Q: A methionine flanked by valines and charged residues marks a helical face of steroid receptor RNA activator 1 from Varanus komodoensis. The target sequence is: AGPPPLPAHTASWPSRRPGASPGADVAEPLGPDAEEACEAEDVLSTLGATLEACRGRAQKQVCDEISKRLAMLQQMWVQGNLSAPVRRGMGILTQELEAQRWESADEIHRSLMVDHVAEVSQWMVGIKRLIAEAKDLHAGDLPAEDPGQQ

The starting design, a 69-residue minibinder, is: MSRRRRRRRRRRLRRILRIVIIIFDVLQDYVRRRIRRGGGNPRLIRLLEEIEKLEERVENILVRLLRAA

Folding the sequences together gives this model.
């Protein structure tokens, strides 16, 4: 395992759980920082592309506010201030955005708010607004292009 | 307060938070559609911003209540 986690991992000792024992050391094959960066780039790229697709229709003030919230998300992600469930949830949310499943993306946003409000509330406002703008863009007003493109 | 009572209070607060999120989503959708139809009416844009700030305040209160539960 690259970096030692463990819970990571002064926990070579005492815990109430055998996970600290030598045979139960879970090898962690690579560092969480590298996986976080890869996840972050995928999520932020999708969110950014979605915002750029909306700029031709949404008011500039609205798009600028969404951009500020995405910058907050980026900063928290880079700083390691997002828990694994939140990072995973955002990965799924952006997959749903790419698939144009707006209601599913909204359900994920609500779940993250309910379960992780302290961690997500400052930037999730921007995510929910972005979903709404993307949904409006594709609500039959124009023939849709793939949202993963410019 | 007993553990069972704390769990019930936390579940109720989470349910309230879900309802609050949905209410604000619906209200903001309504105002946003009015902005689009009205050509970017500045009063409506300002109203949307006020609603978003109010939502953040309510959610912060609920976070504090959840942490105290």
């Amino acid at each position: 395992a690259g970096p030692p986690p463990l819970p990571a991992h002064t926990a070579s000792w005492p815990s109430r759980r055998p996970g600290a024992s030598p045979g139960a050391d879970v090898a962690e094959p690579l560092g969480p920082d590298a996986e976080e960066a890869c996840e972050a780039e995928d999520v932020l790229s999708t969110l950014g592309a979605t915002l750029e697709a909306c700029r031709g229709r949404a008011q500039k003030q609205v798009c600028d506010e969404i951009s500020k919230r995405l910058a907050m998300l980026q900063q928290m992600w880079v700083q390691g201030n997002l828990s694994a469930p939140v990072r995973r949830g955002m990965g799924i949310l952006t997959q749903e955005l790419e698939a144009q499943r707006w209601e599913s993306a909204d359900e994920i946003h609500r779940s993250l708010m309910v379960d992780h409000v302290a961690e997500v509330s400052q930037w999730m406002v921007g995510i929910k607004r972005l979903i709404a703008e993307a949904k409006d863009l594709h609500a039959g007003d124009l023939p849709a292009e793939d949202p993963g493109q410019q | 307060m007993s553990r069972r009572r704390r769990r019930r209070r936390r579940r109720r607060l989470r349910r309230i938070l879900r309802i609050v999120i949905i209410i604000f989503d619906v209200l903001q959708d309504y105002v946003r559609r009015r902005i689009r139809r009205g050509g970017g009416n500045p009063r409506l844009i300002r109203l949307l911003e006020e609603i978003e700030k109010l939502e953040e305040r309510v959610e912060n209160i609920l976070v504090r209540l959840l942490r105290a539960a």

How do they meet?

A: Every complex here is a model, and every binding outcome is predicted from those models, not measured. The binder's first helix lays R14, L17, R18 and I21 against a patch around the target's M113 and V114, and reaches target D136 with R32 and R36. Its second helix offers E52 and E55 to target R129 and K128, and V63 to target V117.

Q: Where does the binder swap E52Q stand relative to the starting design?

A: Far ahead in predicted binding, so it becomes the current lead. E52, on the second helix, forms a salt bridge with target R129, which the neutral glutamine only grazes. Elsewhere, binder D29 gains a salt bridge to target K135 and I22 meets target R110, while Q28 loses its hydrogen bond to target K128. The benefit may come from this resettling of the interface.

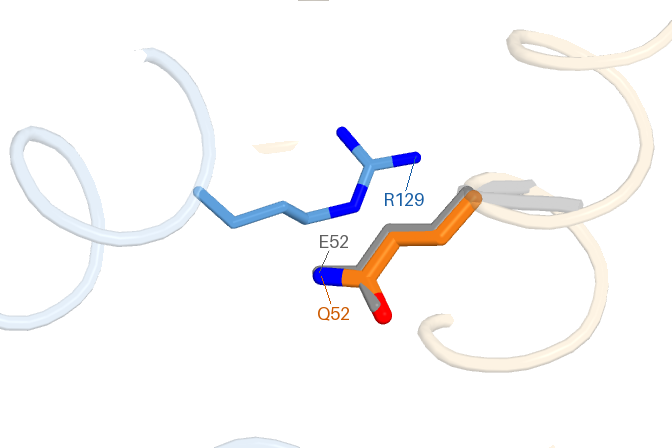
E52Q near target R129, with the old binder laid onto the new pose, the old side chain gray, the new one orange and target residues blue. Dashes in these pictures mark polar contacts in a single prediction; a bond that most other predictions lack is treated as absent in the text.

Q: Could V63H boost predicted affinity over the current lead?

A: No, it is predicted to reduce binding. Valine, late in the second helix, rests against target V117 and S121. Histidine keeps only V117, the pose shifts, and binder D29 parts from target K135. A larger, polar ring seems a poor fit here.

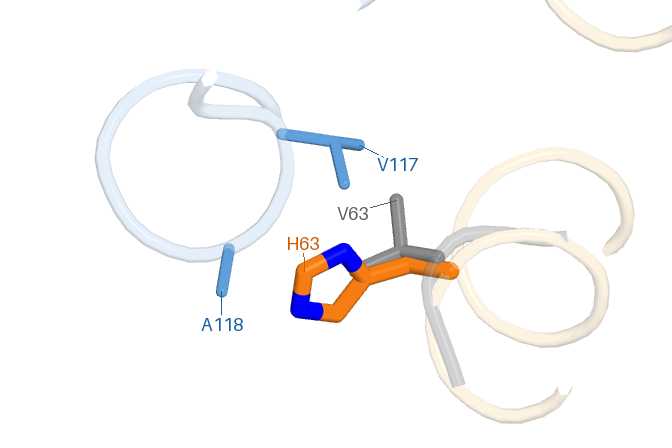
V63H beside target V117 and A118, with the old binder laid onto the new pose.

Q: How does L17M affect the bound state?

A: It is predicted to destabilise it, so leucine stays. Both side chains reach from the first helix to target M113 and V114, so the contacts do not explain the loss. The more flexible methionine may cost more to hold in place.

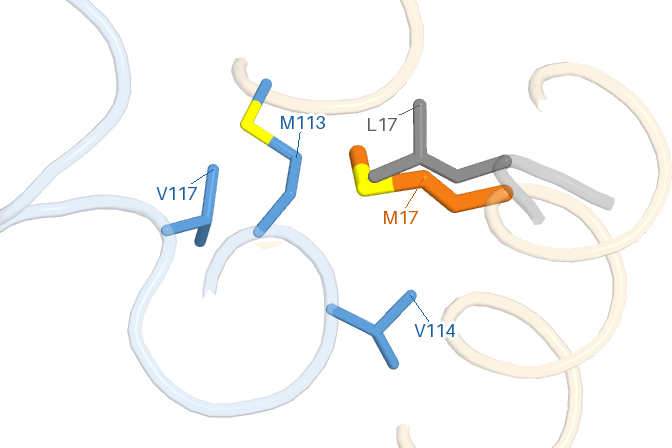
L17M with target M113, V114 and V117.

Q: In which direction does D25A move binding?

A: Upward in the prediction, and it joins E52Q in the current lead. The first-helix aspartate forms salt bridges with target R110 and K128, but also sits close to the negative D106. Alanine gives up that pairing and just brushes D106, while binder Q52 gains a hydrogen bond to target R129. Relief from repulsion, along with alanine's preference for helices, plausibly outweighs the lost attraction.

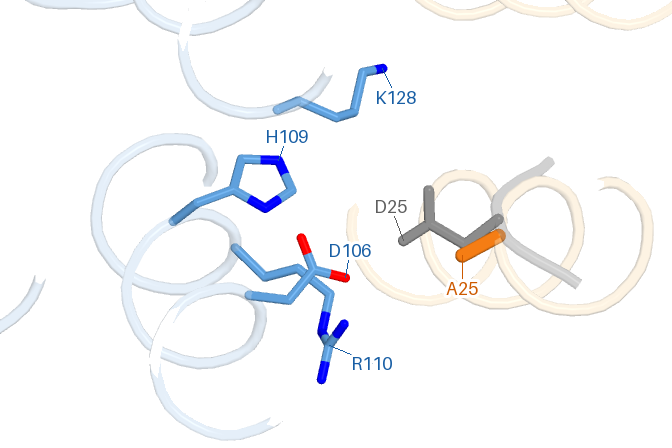
D25A among target D106, H109, R110 and K128.

Q: Claim: the E55Y variant and the current lead are predicted to bind about equally. True or false?

A: False; the variant is predicted to bind far worse. E55, on the second helix, pairs with target K128, and with tyrosine there is no reliable bound arrangement. The lysine appears to need a negative partner, though the ring's bulk could also interfere.

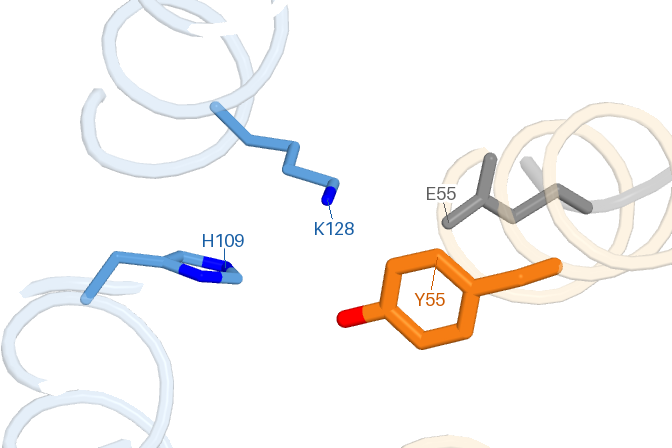
E55Y with target H109 and K128.

Q: Where does I45Q stand against the current lead?

A: Far behind in predicted binding, with no dependable placement on the target. I45, on the second helix, has no lasting target contact, so the interface offers no explanation. Its hydrophobic side chain may help hold the binder's own helices together.

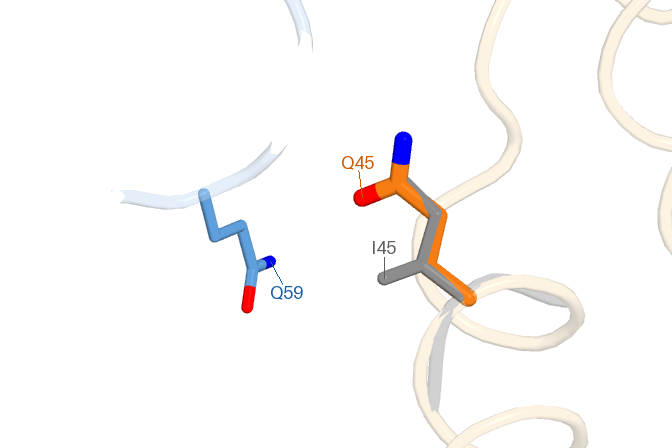
I45Q and target Q59, with the variant laid onto the earlier design's pose.

Q: Could I21L strengthen the modelled binding?

A: Yes, it is predicted to, and the swap is carried forward. Leucine lies against target R110 and M113, just as isoleucine does. Along the same first helix, R14 gains a hydrogen bond to the backbone of target V114, and R18 no longer crowds the like-charged target R110. Leucine branches farther from the backbone, which may let the helix seat more comfortably.

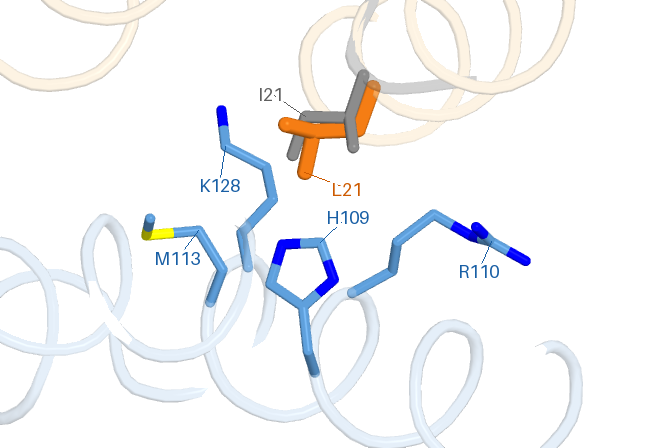
I21L among target H109, R110, M113 and K128.

Q: What does D29L do to the bound state?

A: It greatly destabilises the modelled complex. The first-helix aspartate forms a salt bridge with target K135. Leucine finds no consistent partner and the binder adopts a different pose, suggesting that this charge pair helps position the helix.

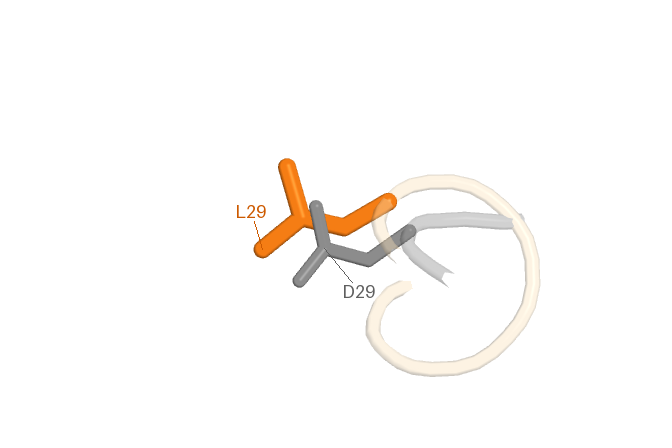
D29L, with the old binder laid onto the new pose and no target residue close enough to draw.

Q: Which way does binding go with R33M?

A: Sharply downward, by prediction. Neither side chain keeps hold of the target from this first-helix position, so any effect is presumably indirect. Binder R32 loses its salt bridge to target E133, and R14 its hydrogen bond to the target V114 backbone, but why is unclear.

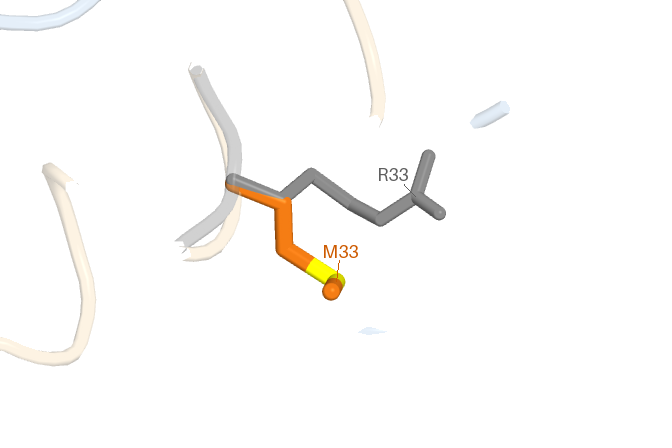
R33M, with the old binder laid onto the new pose and no target residue near enough to show.

Q: Claim: R36K is expected to bind about as well as the current lead. True or false?

A: False; its predicted binding is far weaker. At the end of the first helix, arginine pairs with target D136 and leans on A139. Lysine touches target L142 instead, and binder R14 and R18 lose their hydrogen bonds to the target. Charge alone seems insufficient, perhaps because arginine's longer reach and broad tip suit the aspartate.

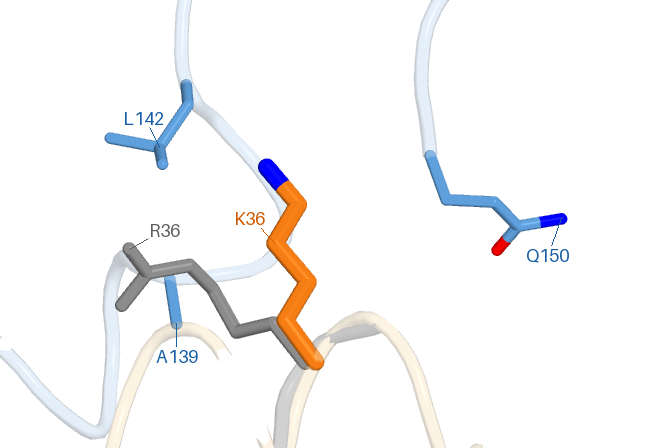
R36K with target A139, L142 and Q150, the old binder laid onto the new pose.

Q: How does L21M compare with the current lead?

A: About level in predicted binding, so leucine is kept. Methionine covers the same target residues, R110 and M113. Both side chains lack isoleucine's branch next to the backbone, which fits the idea that this spot prefers a hydrophobic residue with a slimmer base.

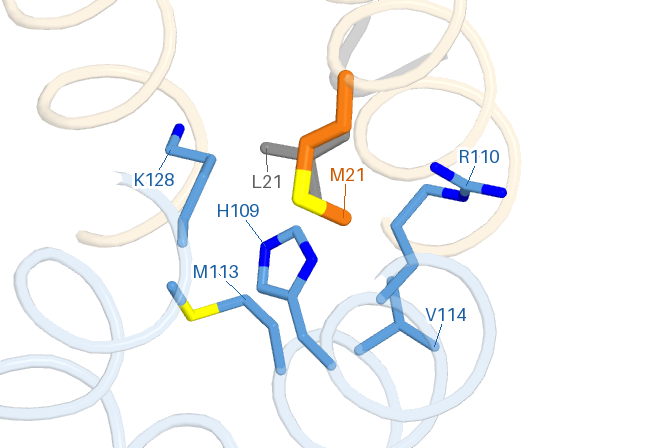
L21M among target H109, R110, M113, V114 and K128.

Q: Could R36Q raise the computed affinity?

A: No, it is predicted to lower it greatly. Arginine's contacts with target D136 and A139 give way to a complex with no trustworthy pose. Glutamine is shorter and cannot form a salt bridge; together with the lysine result, this suggests that both shape and charge matter.

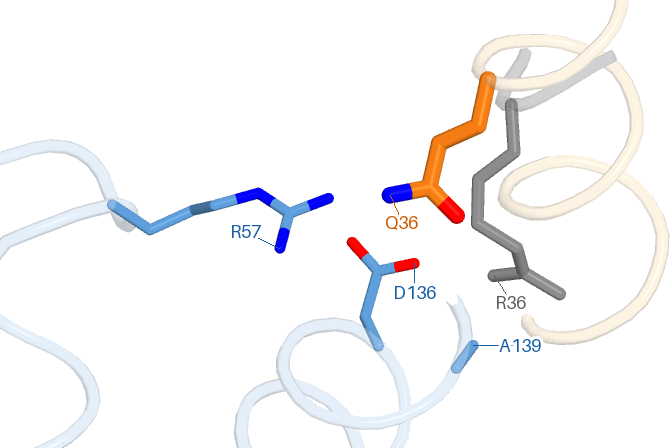
R36Q with target R57, D136 and A139, the variant laid onto the earlier design's pose.

Q: How would you characterise the impact of E59W on the bound state?

A: Strongly destabilising in the prediction. In the current lead, E59 on the second helix joins E55 in pairing with target K128. With tryptophan, the binder finds no convincing position. Lost charge and added bulk are both plausible causes, and this trial cannot separate them.

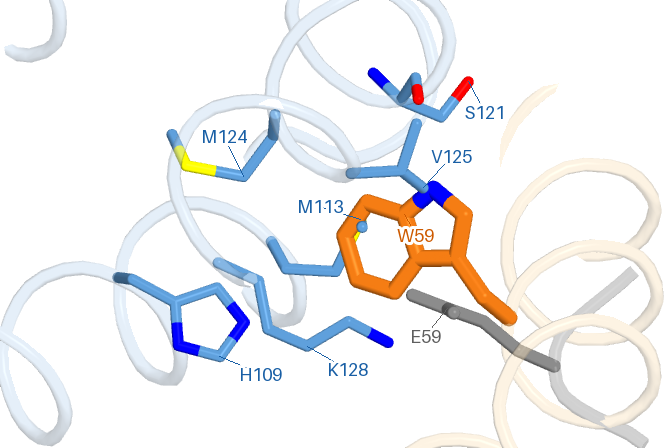
E59W with target H109, M113, S121, M124, V125 and K128, the variant laid onto the earlier design's pose.

Q: In which direction does R18E take binding?

A: Far downward, as computed, leaving the pose uncertain. This first-helix arginine hydrogen-bonds to target S111 and lies along V114. Glutamate is shorter and would bring negative charge near target D115, which may compound the loss of those contacts.

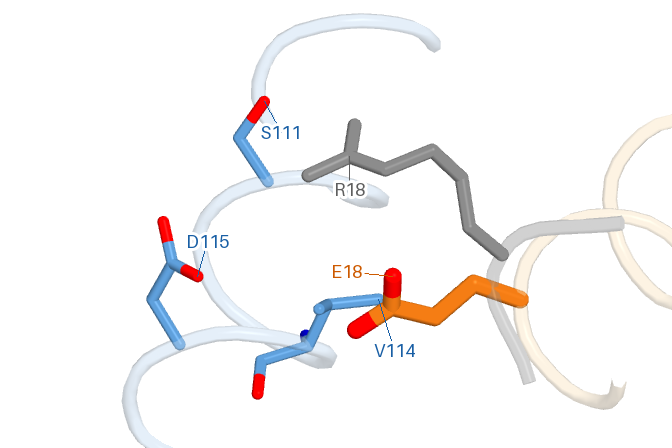
R18E with target S111, V114 and D115, the variant laid onto the earlier design's pose.

Q: Claim: Q52D and the current lead are predicted to bind about equally. True or false?

A: False; the variant is predicted to bind worse. Aspartate, like glutamine, only skims target R129, so the charge brings no salt bridge. Binder E59 loses its pairing with target K128, and R14 and R18 lose their hydrogen bonds. Both acids fare worse than glutamine here, suggesting a preference for a neutral side chain.

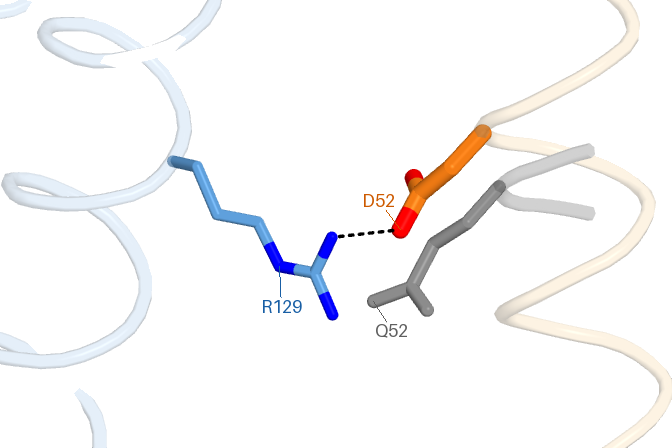
Q52D near target R129.

Q: Where does R14A stand relative to the current lead?

A: Far behind in predicted binding, with no well-defined complex. Arginine rests on target V114 and hydrogen-bonds to its backbone. Alanine's methyl group can neither donate that bond nor cover as much surface, so this part of the first helix probably loses an anchor.

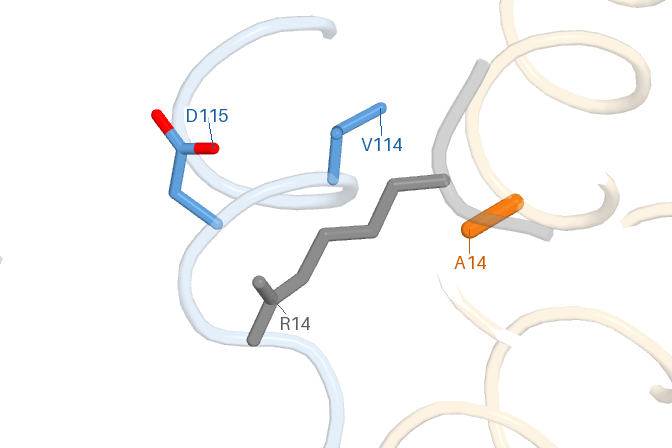
R14A with target V114 and D115, the variant laid onto the earlier design's pose.

Q: Could V63H boost predicted binding with D25A and I21L now in place?

A: No, it is expected to weaken binding severely, and valine stays. Valine still sits against target V117 and S121, while histidine this time leaves no credible pose. Losses in both backgrounds support a preference for a compact, nonpolar residue.

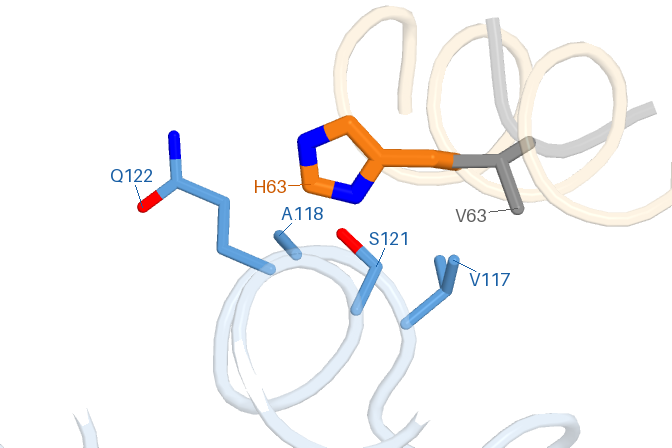
V63H with target V117, A118, S121 and Q122, the variant laid onto the earlier design's pose.

Q: Which design is best overall?

A: The one carrying I21L/D25A/E52Q, which has a confidently modelled interface and is predicted to bind far better than the start. Its sequence is: MSRRRRRRRRRRLRRILRIVLIIFAVLQDYVRRRIRRGGGNPRLIRLLEEIQKLEERVENILVRLLRAA

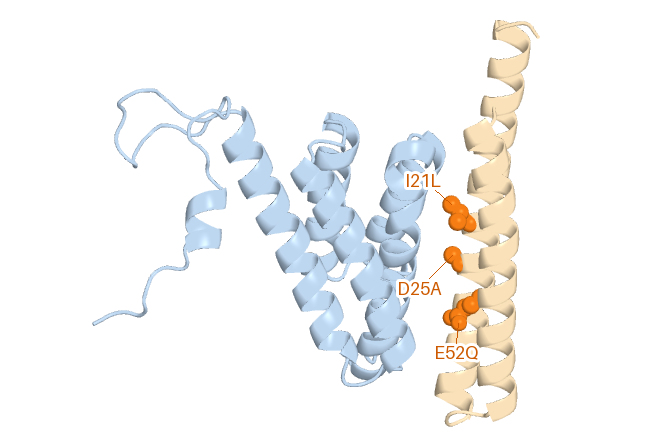
The whole final complex, with the target pale blue, the binder pale orange and side chains that differ from the start shown as orange spheres.

Q: What does this target want from a binder?

A: The predictions favor close-fitting hydrophobic side chains over the target's M113, V114 and V117 patch: leucine at binder position 17, leucine or methionine at 21, and valine at 63. Beside them, they favor arginines at 14 and 18, which cover target V114 while donating hydrogen bonds.

Around that patch, they favor specific charge pairs: binder D29 with target K135, E55 and E59 with target K128, and R36 with target D136. Binder R32 also pairs with target E133 and D136, though no trial tests it. Not every salt bridge is worth keeping, since alanine is preferred at 25, near target D106, and glutamine at 52, near target R129.

The predictions argue against acids at binder positions 18, 25 and 52, rings at 55, 59 and 63, and lysine or glutamine at 36. They also favor keeping the binder's R33 and I45, although neither steadily touches the target.